# Substitutions in a minibinder against a Pantoea DUF2243 protein

The target is a DUF2243 domain-containing protein from Pantoea.

Target sequence: MSLPERKDPRRSLMATIPLGVGMMAALDEVVFHQLLAWHHFFDWGTPAFSLLSDGILHSGELIFFVAGFYLFADLRRRQAIDRLPAWAGFFFGLGGFQLFDGIVDHKLLRLHQVRYVDNLLLYDLTWNAAGLLLLLIGWMLLRRSAGKR

Starting binder: SPLRKFAALLLRAAVRDLAEHYARIVTRPPAKAALRGFIRANDALVENLLTGDEGSPESDRRILELFRDAVRATLRLIRESTRNVEEEAARN

Nothing here has been assayed: the structures and all effects on binding are a model's predictions.

## Binder helices 1 and 3

The first mutant changes A to H at position 14, in helix 1, and L to Q at position 64, in helix 3. It is predicted to bind more tightly than the start and becomes the baseline. Alanine only grazes target L62, whereas histidine reaches far enough to rest against both L62 and E61. Binder position 64 meets target Y70 either way, and binder D17 loses a hydrogen bond to target H33. Better filling at position 14 is the likely benefit, though the substitutions are not tested separately.

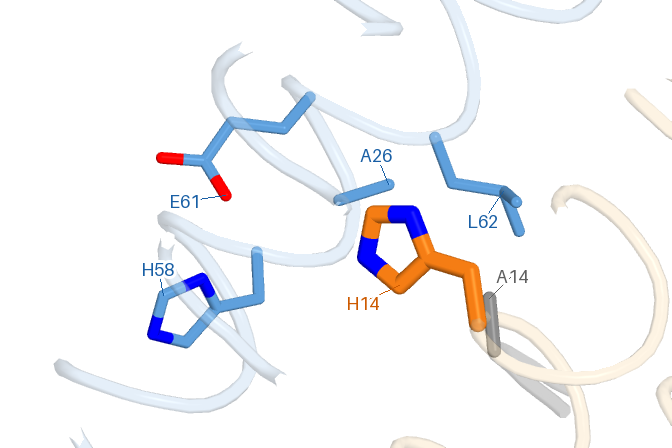
A to H at position 14 beside target A26, H58, E61 and L62, with the old side chain gray, the new one orange and target residues blue. Only one of the repeated predictions is pictured each time, with dashes for its possible hydrogen bonds; only those that persist from model to model count as bonds in the text.

Next come L to P at position 9 and V to A at position 85, together predicted to impair binding severely. Alanine gives up the valine's hydrophobic contacts with target A48 and L52. Position 9 has no stable partner on the target, but proline lacks the backbone NH that a helix needs, and nearby binder L11 comes away from target L62. Lost packing, a disturbed helix 1 or both could be responsible.

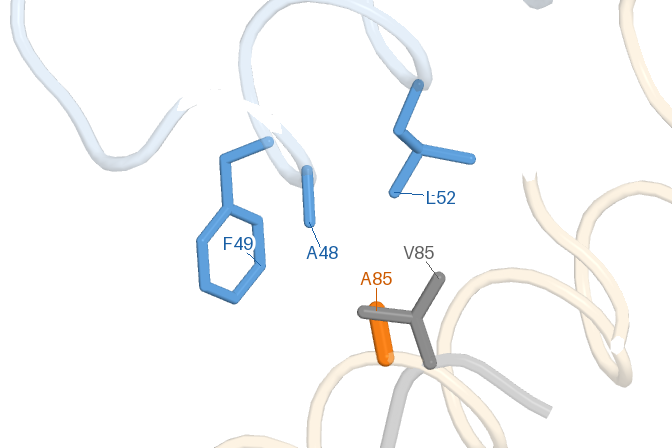
V to A at position 85, with target A48, F49 and L52.

Changing R to Q at position 4 and V to I at position 71 gives a mutant that is superior by the score, and both substitutions join the baseline. Where arginine only brushes target F69, glutamine lies against it and hydrogen bonds to target R76, a neighbor that plausibly prefers an amide to another positive charge. In helix 3, isoleucine's extra carbon brings it against target V66 and A67, while valine holds no lasting contact. Either site may supply the gain.

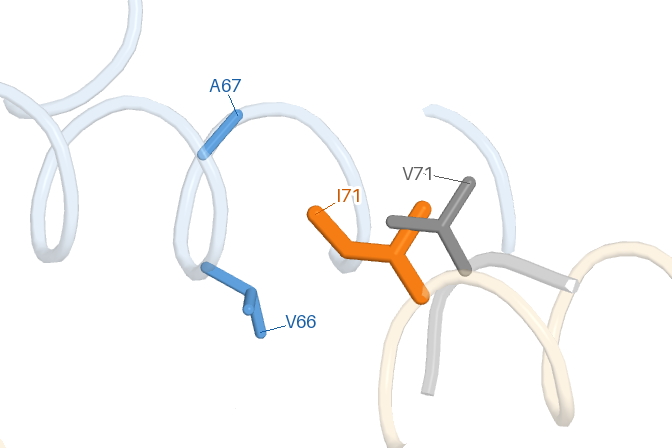
V to I at position 71, with target V66 and A67.

## Around the target helix from A48 to V66

With N to V at position 42 and S to W at position 81, the binder is predicted to bind far more weakly. In the baseline, binder N42 on helix 2 just reaches target L62 and V66, and binder S81 skims target L52. The model cannot place the mutant reliably, so there are no new contacts to read. Tryptophan may be too large for the gap, or valine, a modest helix former, may unsettle helix 2.

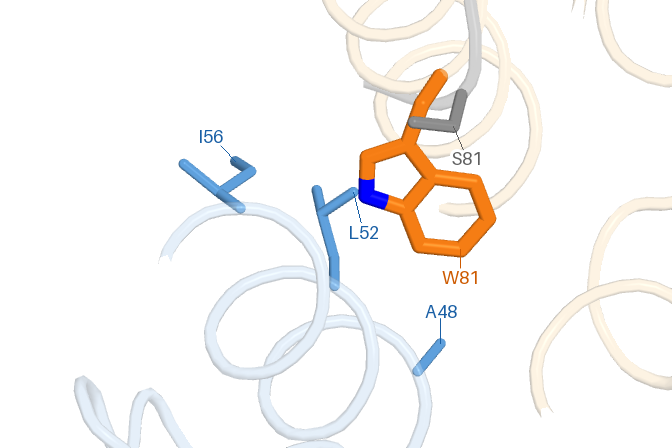
S to W at position 81, laid onto the baseline's pose, with target A48, L52 and I56.

The pair I to V at position 25 and R to K at position 68 leaves predicted binding about the same, so the baseline stands. Valine retains isoleucine's contact with target L51 and adds L52, while lysine stays at the fringe of target Y70, as arginine does. Each substitution preserves the chemistry of its site, which probably explains the tolerance.

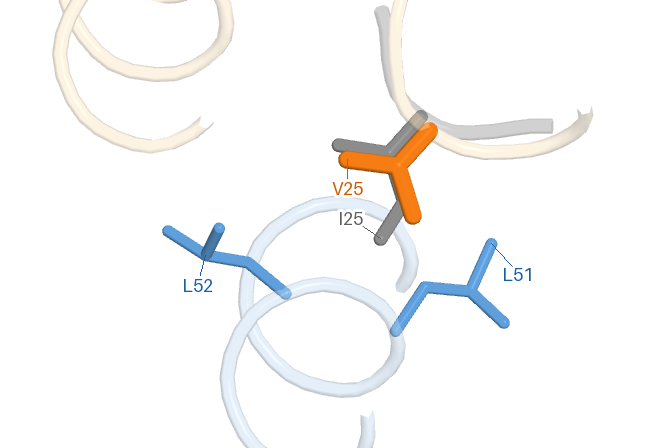
I to V at position 25, with target L51 and L52.

Another mutant carries F to Y at position 6 and I to Y at position 78. It is far inferior by the score. Binder F6 normally leans on target M23, and binder I78 fits against target I56 and S59. The mutant's placement is too uncertain to interpret, but a long aromatic side chain may crowd the isoleucine's site, and the added hydroxyl at position 6 may be costly to bury.

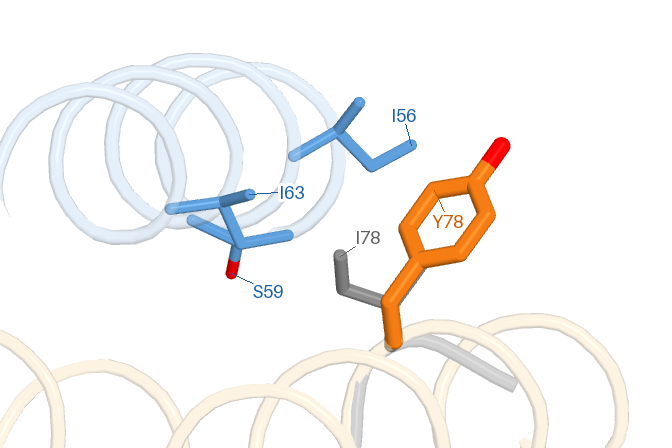
I to Y at position 78, with target I56, S59 and I63.

Substituting L to F at position 18 and N to G at position 42 is predicted to impair binding greatly. Binder L18 sits against target H58 and L62 in the baseline, and no dependable complex emerges for the mutant. A rigid ring may not fit where leucine does. Although binder N42 makes little contact, glycine there could also loosen helix 2.

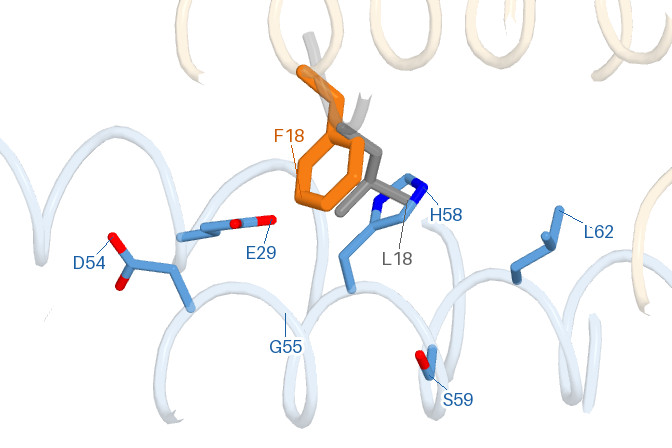
L to F at position 18, with target residues including G55, H58, S59 and L62.

For L to Y at position 18 with D to P at position 60, the prediction is much weaker binding. The substitutions replace the leucine next to target H58 and L62 and the aspartate next to target R77, and again the binder has no trustworthy placement. A second aromatic result like this suggests a size limit at position 18, but proline could be disrupting helix 3 on its own.

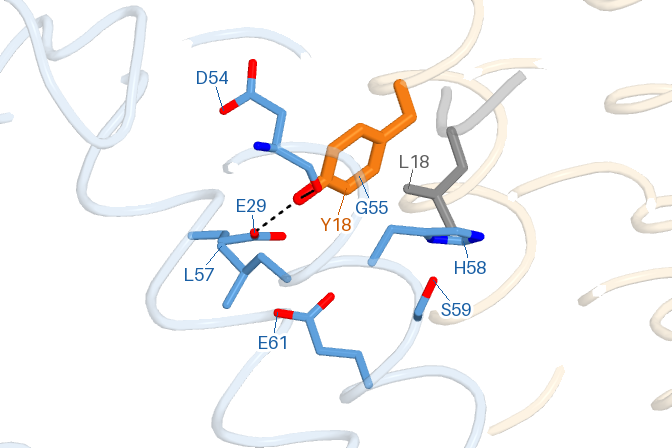
L to Y at position 18, with target residues including G55, H58, S59 and E61.

## The middle of binder helix 1

Combining D to S at position 17 with S to A at position 81 makes no appreciable difference by the score. Binder D17 lies against target E29, putting two negative charges close together, and serine replaces that pairing with a hydrogen bond. This looks favorable, so the contacts do not explain the flat result. Alanine at position 81 remains small and only skims target L52.

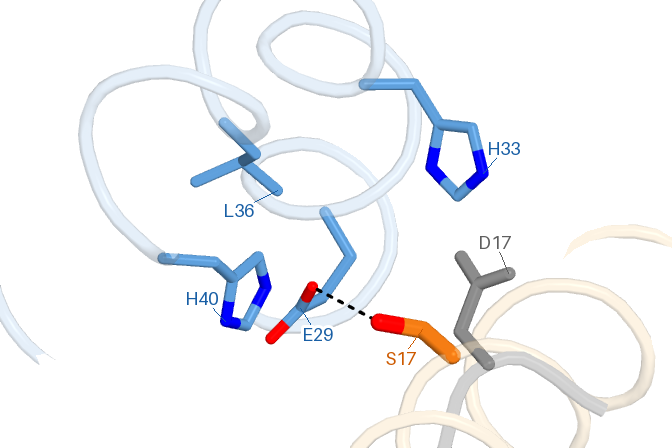
D to S at position 17, with target E29, H33, L36 and H40.

A mutant with D to Q at position 17 and N to Q at position 92 comes out level with the baseline by the score. Glutamine 17 stays against target E29 and hydrogen bonds to its backbone, while the binder's terminal residue has no stable contact in either form. Removing the charge at position 17 again brings no evident benefit, suggesting that the repulsion costs little, and the baseline keeps its aspartate.

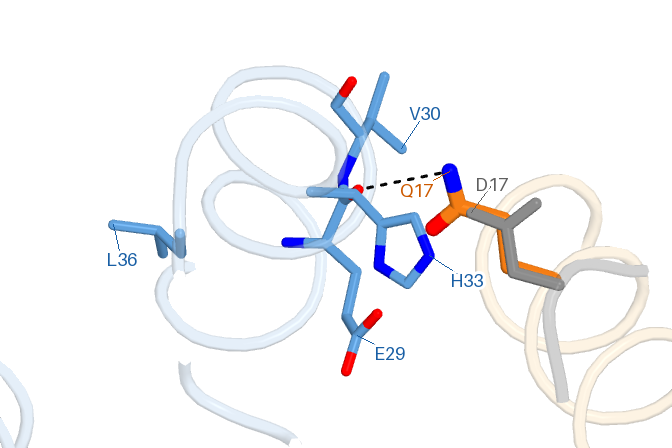
D to Q at position 17, with target E29, V30, H33 and L36.

Changing H to I at position 21 and L to W at position 49 is predicted to impair binding. Histidine hydrogen bonds to the target backbone at L51 and G55, which isoleucine's hydrocarbon side chain cannot do, leaving only glancing contacts. Tryptophan meets target F69 as leucine does. Elsewhere, binder I25 gains target L52, but binder F6, I71 and L75 lose target M23, A67 and I63, respectively. The missing hydrogen bonds are a plausible cause, though tryptophan's bulk may contribute.

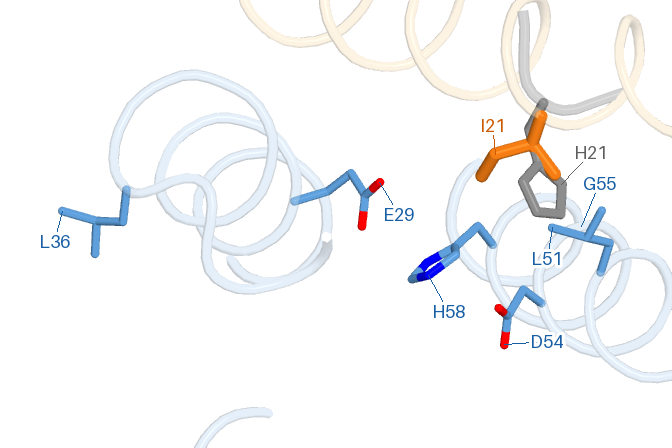
H to I at position 21, with target residues including L51, D54, G55 and H58.

## Along the target from L62 to R77

The next substitutions are Q to L at position 64, restoring the starting residue, and F to A at position 67. The mutant is predicted to bind more tightly and becomes the baseline. Alanine keeps only target Y70 from phenylalanine's contacts with V66, F69 and Y70. Leucine, however, extends beyond glutamine's contact with target Y70 to A73, D74 and R77.

Binder E54 also gains a salt bridge to target R76, and binder D60 reaches target A73. Binder L11 trades target V66 for F69, which binder Q4 no longer rests on. Removing the ring may let its neighbors settle against the target, although neither substitution can be credited alone.

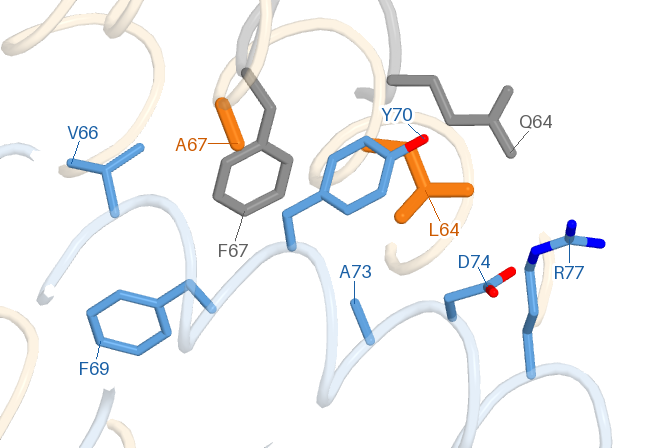
Q to L at position 64 and F to A at position 67, with target V66, F69, Y70, A73, D74 and R77.

In helix 2, F to L at position 38 and L to V at position 45 leave predicted binding essentially unchanged. Leucine 38 retains only a trace of the ring's contact with target L62, and valine 45 falls short of target V66. Binder L11 also loses target L62, and binder R61 approaches the like-charged target R77. That these changes cost so little suggests the two helix 2 contacts are secondary.

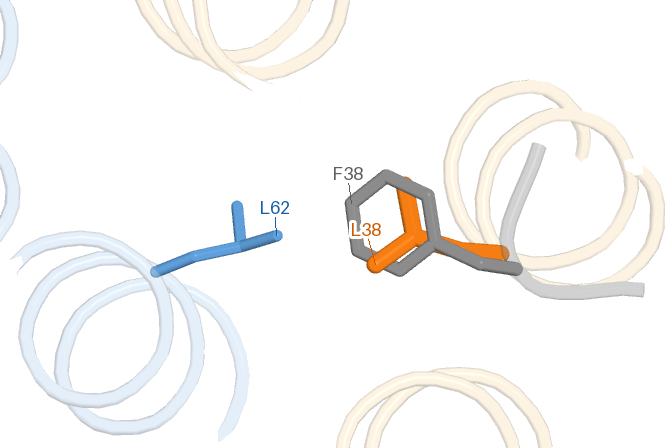
F to L at position 38, with target L62.

With L to Y at position 11 and D to E at position 17, the mutant roughly ties the baseline by the score. Tyrosine keeps leucine's contacts with target L62, F65 and F69 and adds V66, so this site seems to have room for a ring. Glutamate no longer touches target E29, and binder I71 loses target I63 and A67. The gains and losses may cancel, and neither substitution is kept.

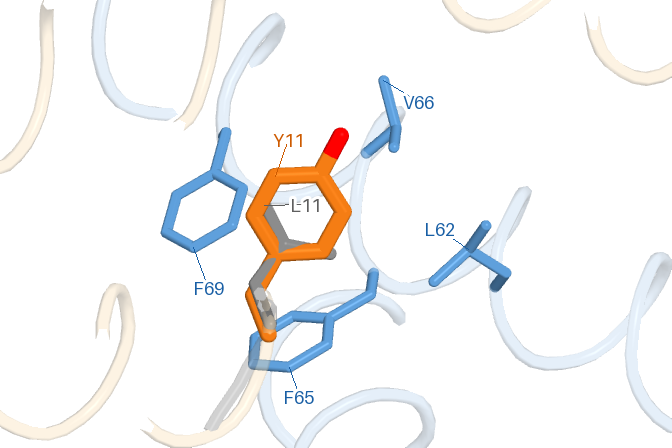
L to Y at position 11, with target L62, F65, V66 and F69.

Pairing A to D at position 13 with L to V at position 45 has little effect on predicted binding. Aspartate gives up only alanine's faint contact with target V30. Valine again lets go of target V66, which binder L11 now reaches, perhaps in compensation, while binder H14 loses target E61. The baseline keeps L45, though a shorter hydrophobic residue appears adequate.

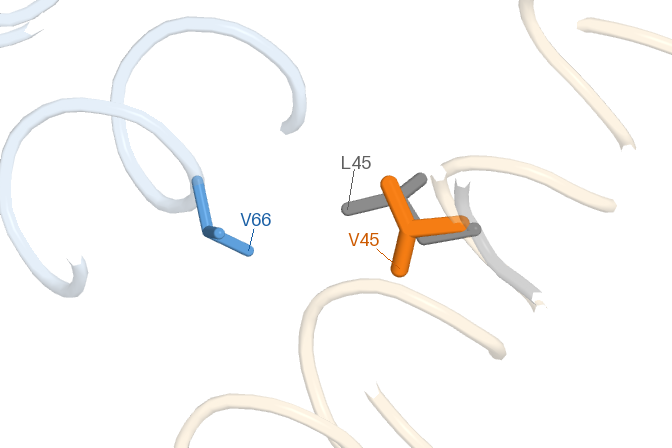
L to V at position 45, with target V66.

The mutant with L to E at position 45 and A to K at position 89 is predicted to bind far more weakly. Glutamate loses target V66, and lysine loses alanine's light touch on target F49. The binder shifts: its L3 meets target F69 and F72 and its D17 hydrogen bonds to target H58, but its Q4, L10 and L11 lose target R76, L27 and L62, respectively. Since valine sheds the same V66 contact without apparent cost, the likelier problem is a charge in a hydrophobic site, though the lysine cannot be excluded.

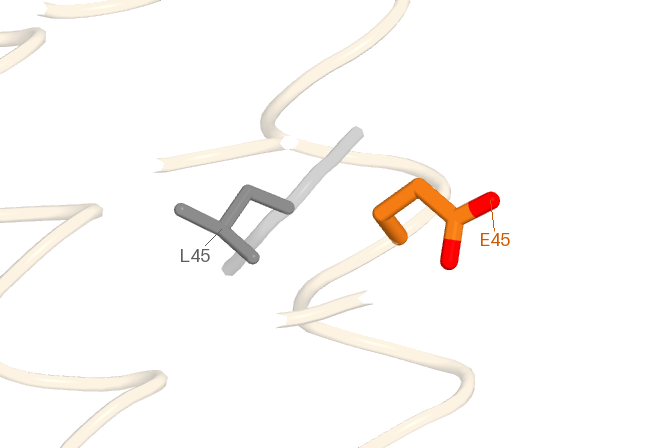
L to E at position 45, with the baseline binder laid onto the new pose and no target residue near enough to draw.

Substituting Y to F at position 22 and L to E at position 64 gives a mutant comparable to the baseline by the score. In helix 1, phenylalanine still covers target G55 but lacks the hydroxyl that bonds to target S59 and the G55 backbone. Glutamate stays against target Y70 and D74, loses A73 and forms a salt bridge with R77, which repulsion from D74 may offset. Binder R61 and R68 pick up target R77 and Y70, respectively. Neither substitution is carried forward.

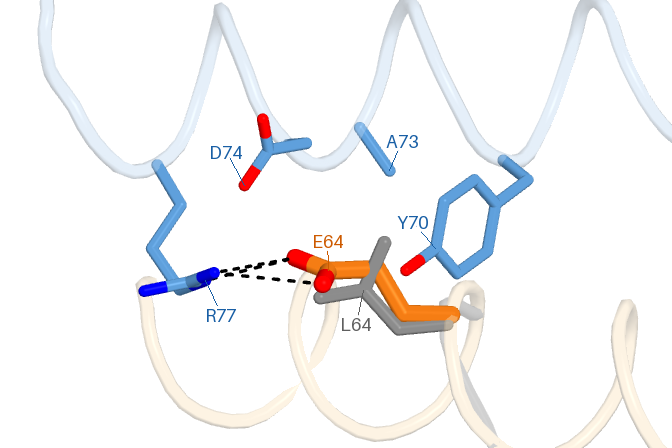
L to E at position 64, with target Y70, A73, D74 and R77.

## The whole interface

The best design overall carries R to Q at position 4, A to H at position 14, F to A at position 67 and V to I at position 71. It is far superior to the start by the score, and its interface is modelled with confidence.

Final binder: SPLQKFAALLLRAHVRDLAEHYARIVTRPPAKAALRGFIRANDALVENLLTGDEGSPESDRRILELARDAIRATLRLIRESTRNVEEEAARN

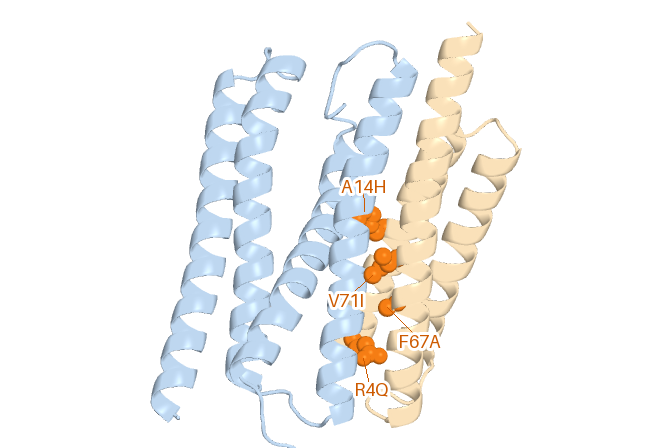
The final complex, with the target pale blue, the binder pale orange and side chains that differ from the start as orange spheres.

The predictions favor a long, mostly hydrophobic face built from binder helices 1 and 3. Binder L10, L11, V15 and L18 cover the patch around target L62 and F65, while binder L64, I71, I78 and V85 follow the target from R77 back to A48. The preferred combinations put histidine at position 14, isoleucine at 71, and a small residue at 67 beside leucine at 64. Polar groups supplement this packing, with binder H21 bonding to the target backbone and binder Q4, E54 and D60 engaging target R76.

The model is more permissive at position 17, which takes several polar residues, and accepts tyrosine at 11, phenylalanine at 22, glutamate at 64 and smaller hydrophobic residues at 25, 38 and 45. It disfavors mutants with aromatics at 18, 78 or 81, a negative charge at 45, isoleucine at 21, alanine at 85, valine or glycine at 42, or proline in a helix. Each of those warnings rests on paired substitutions, so the partner may share the blame.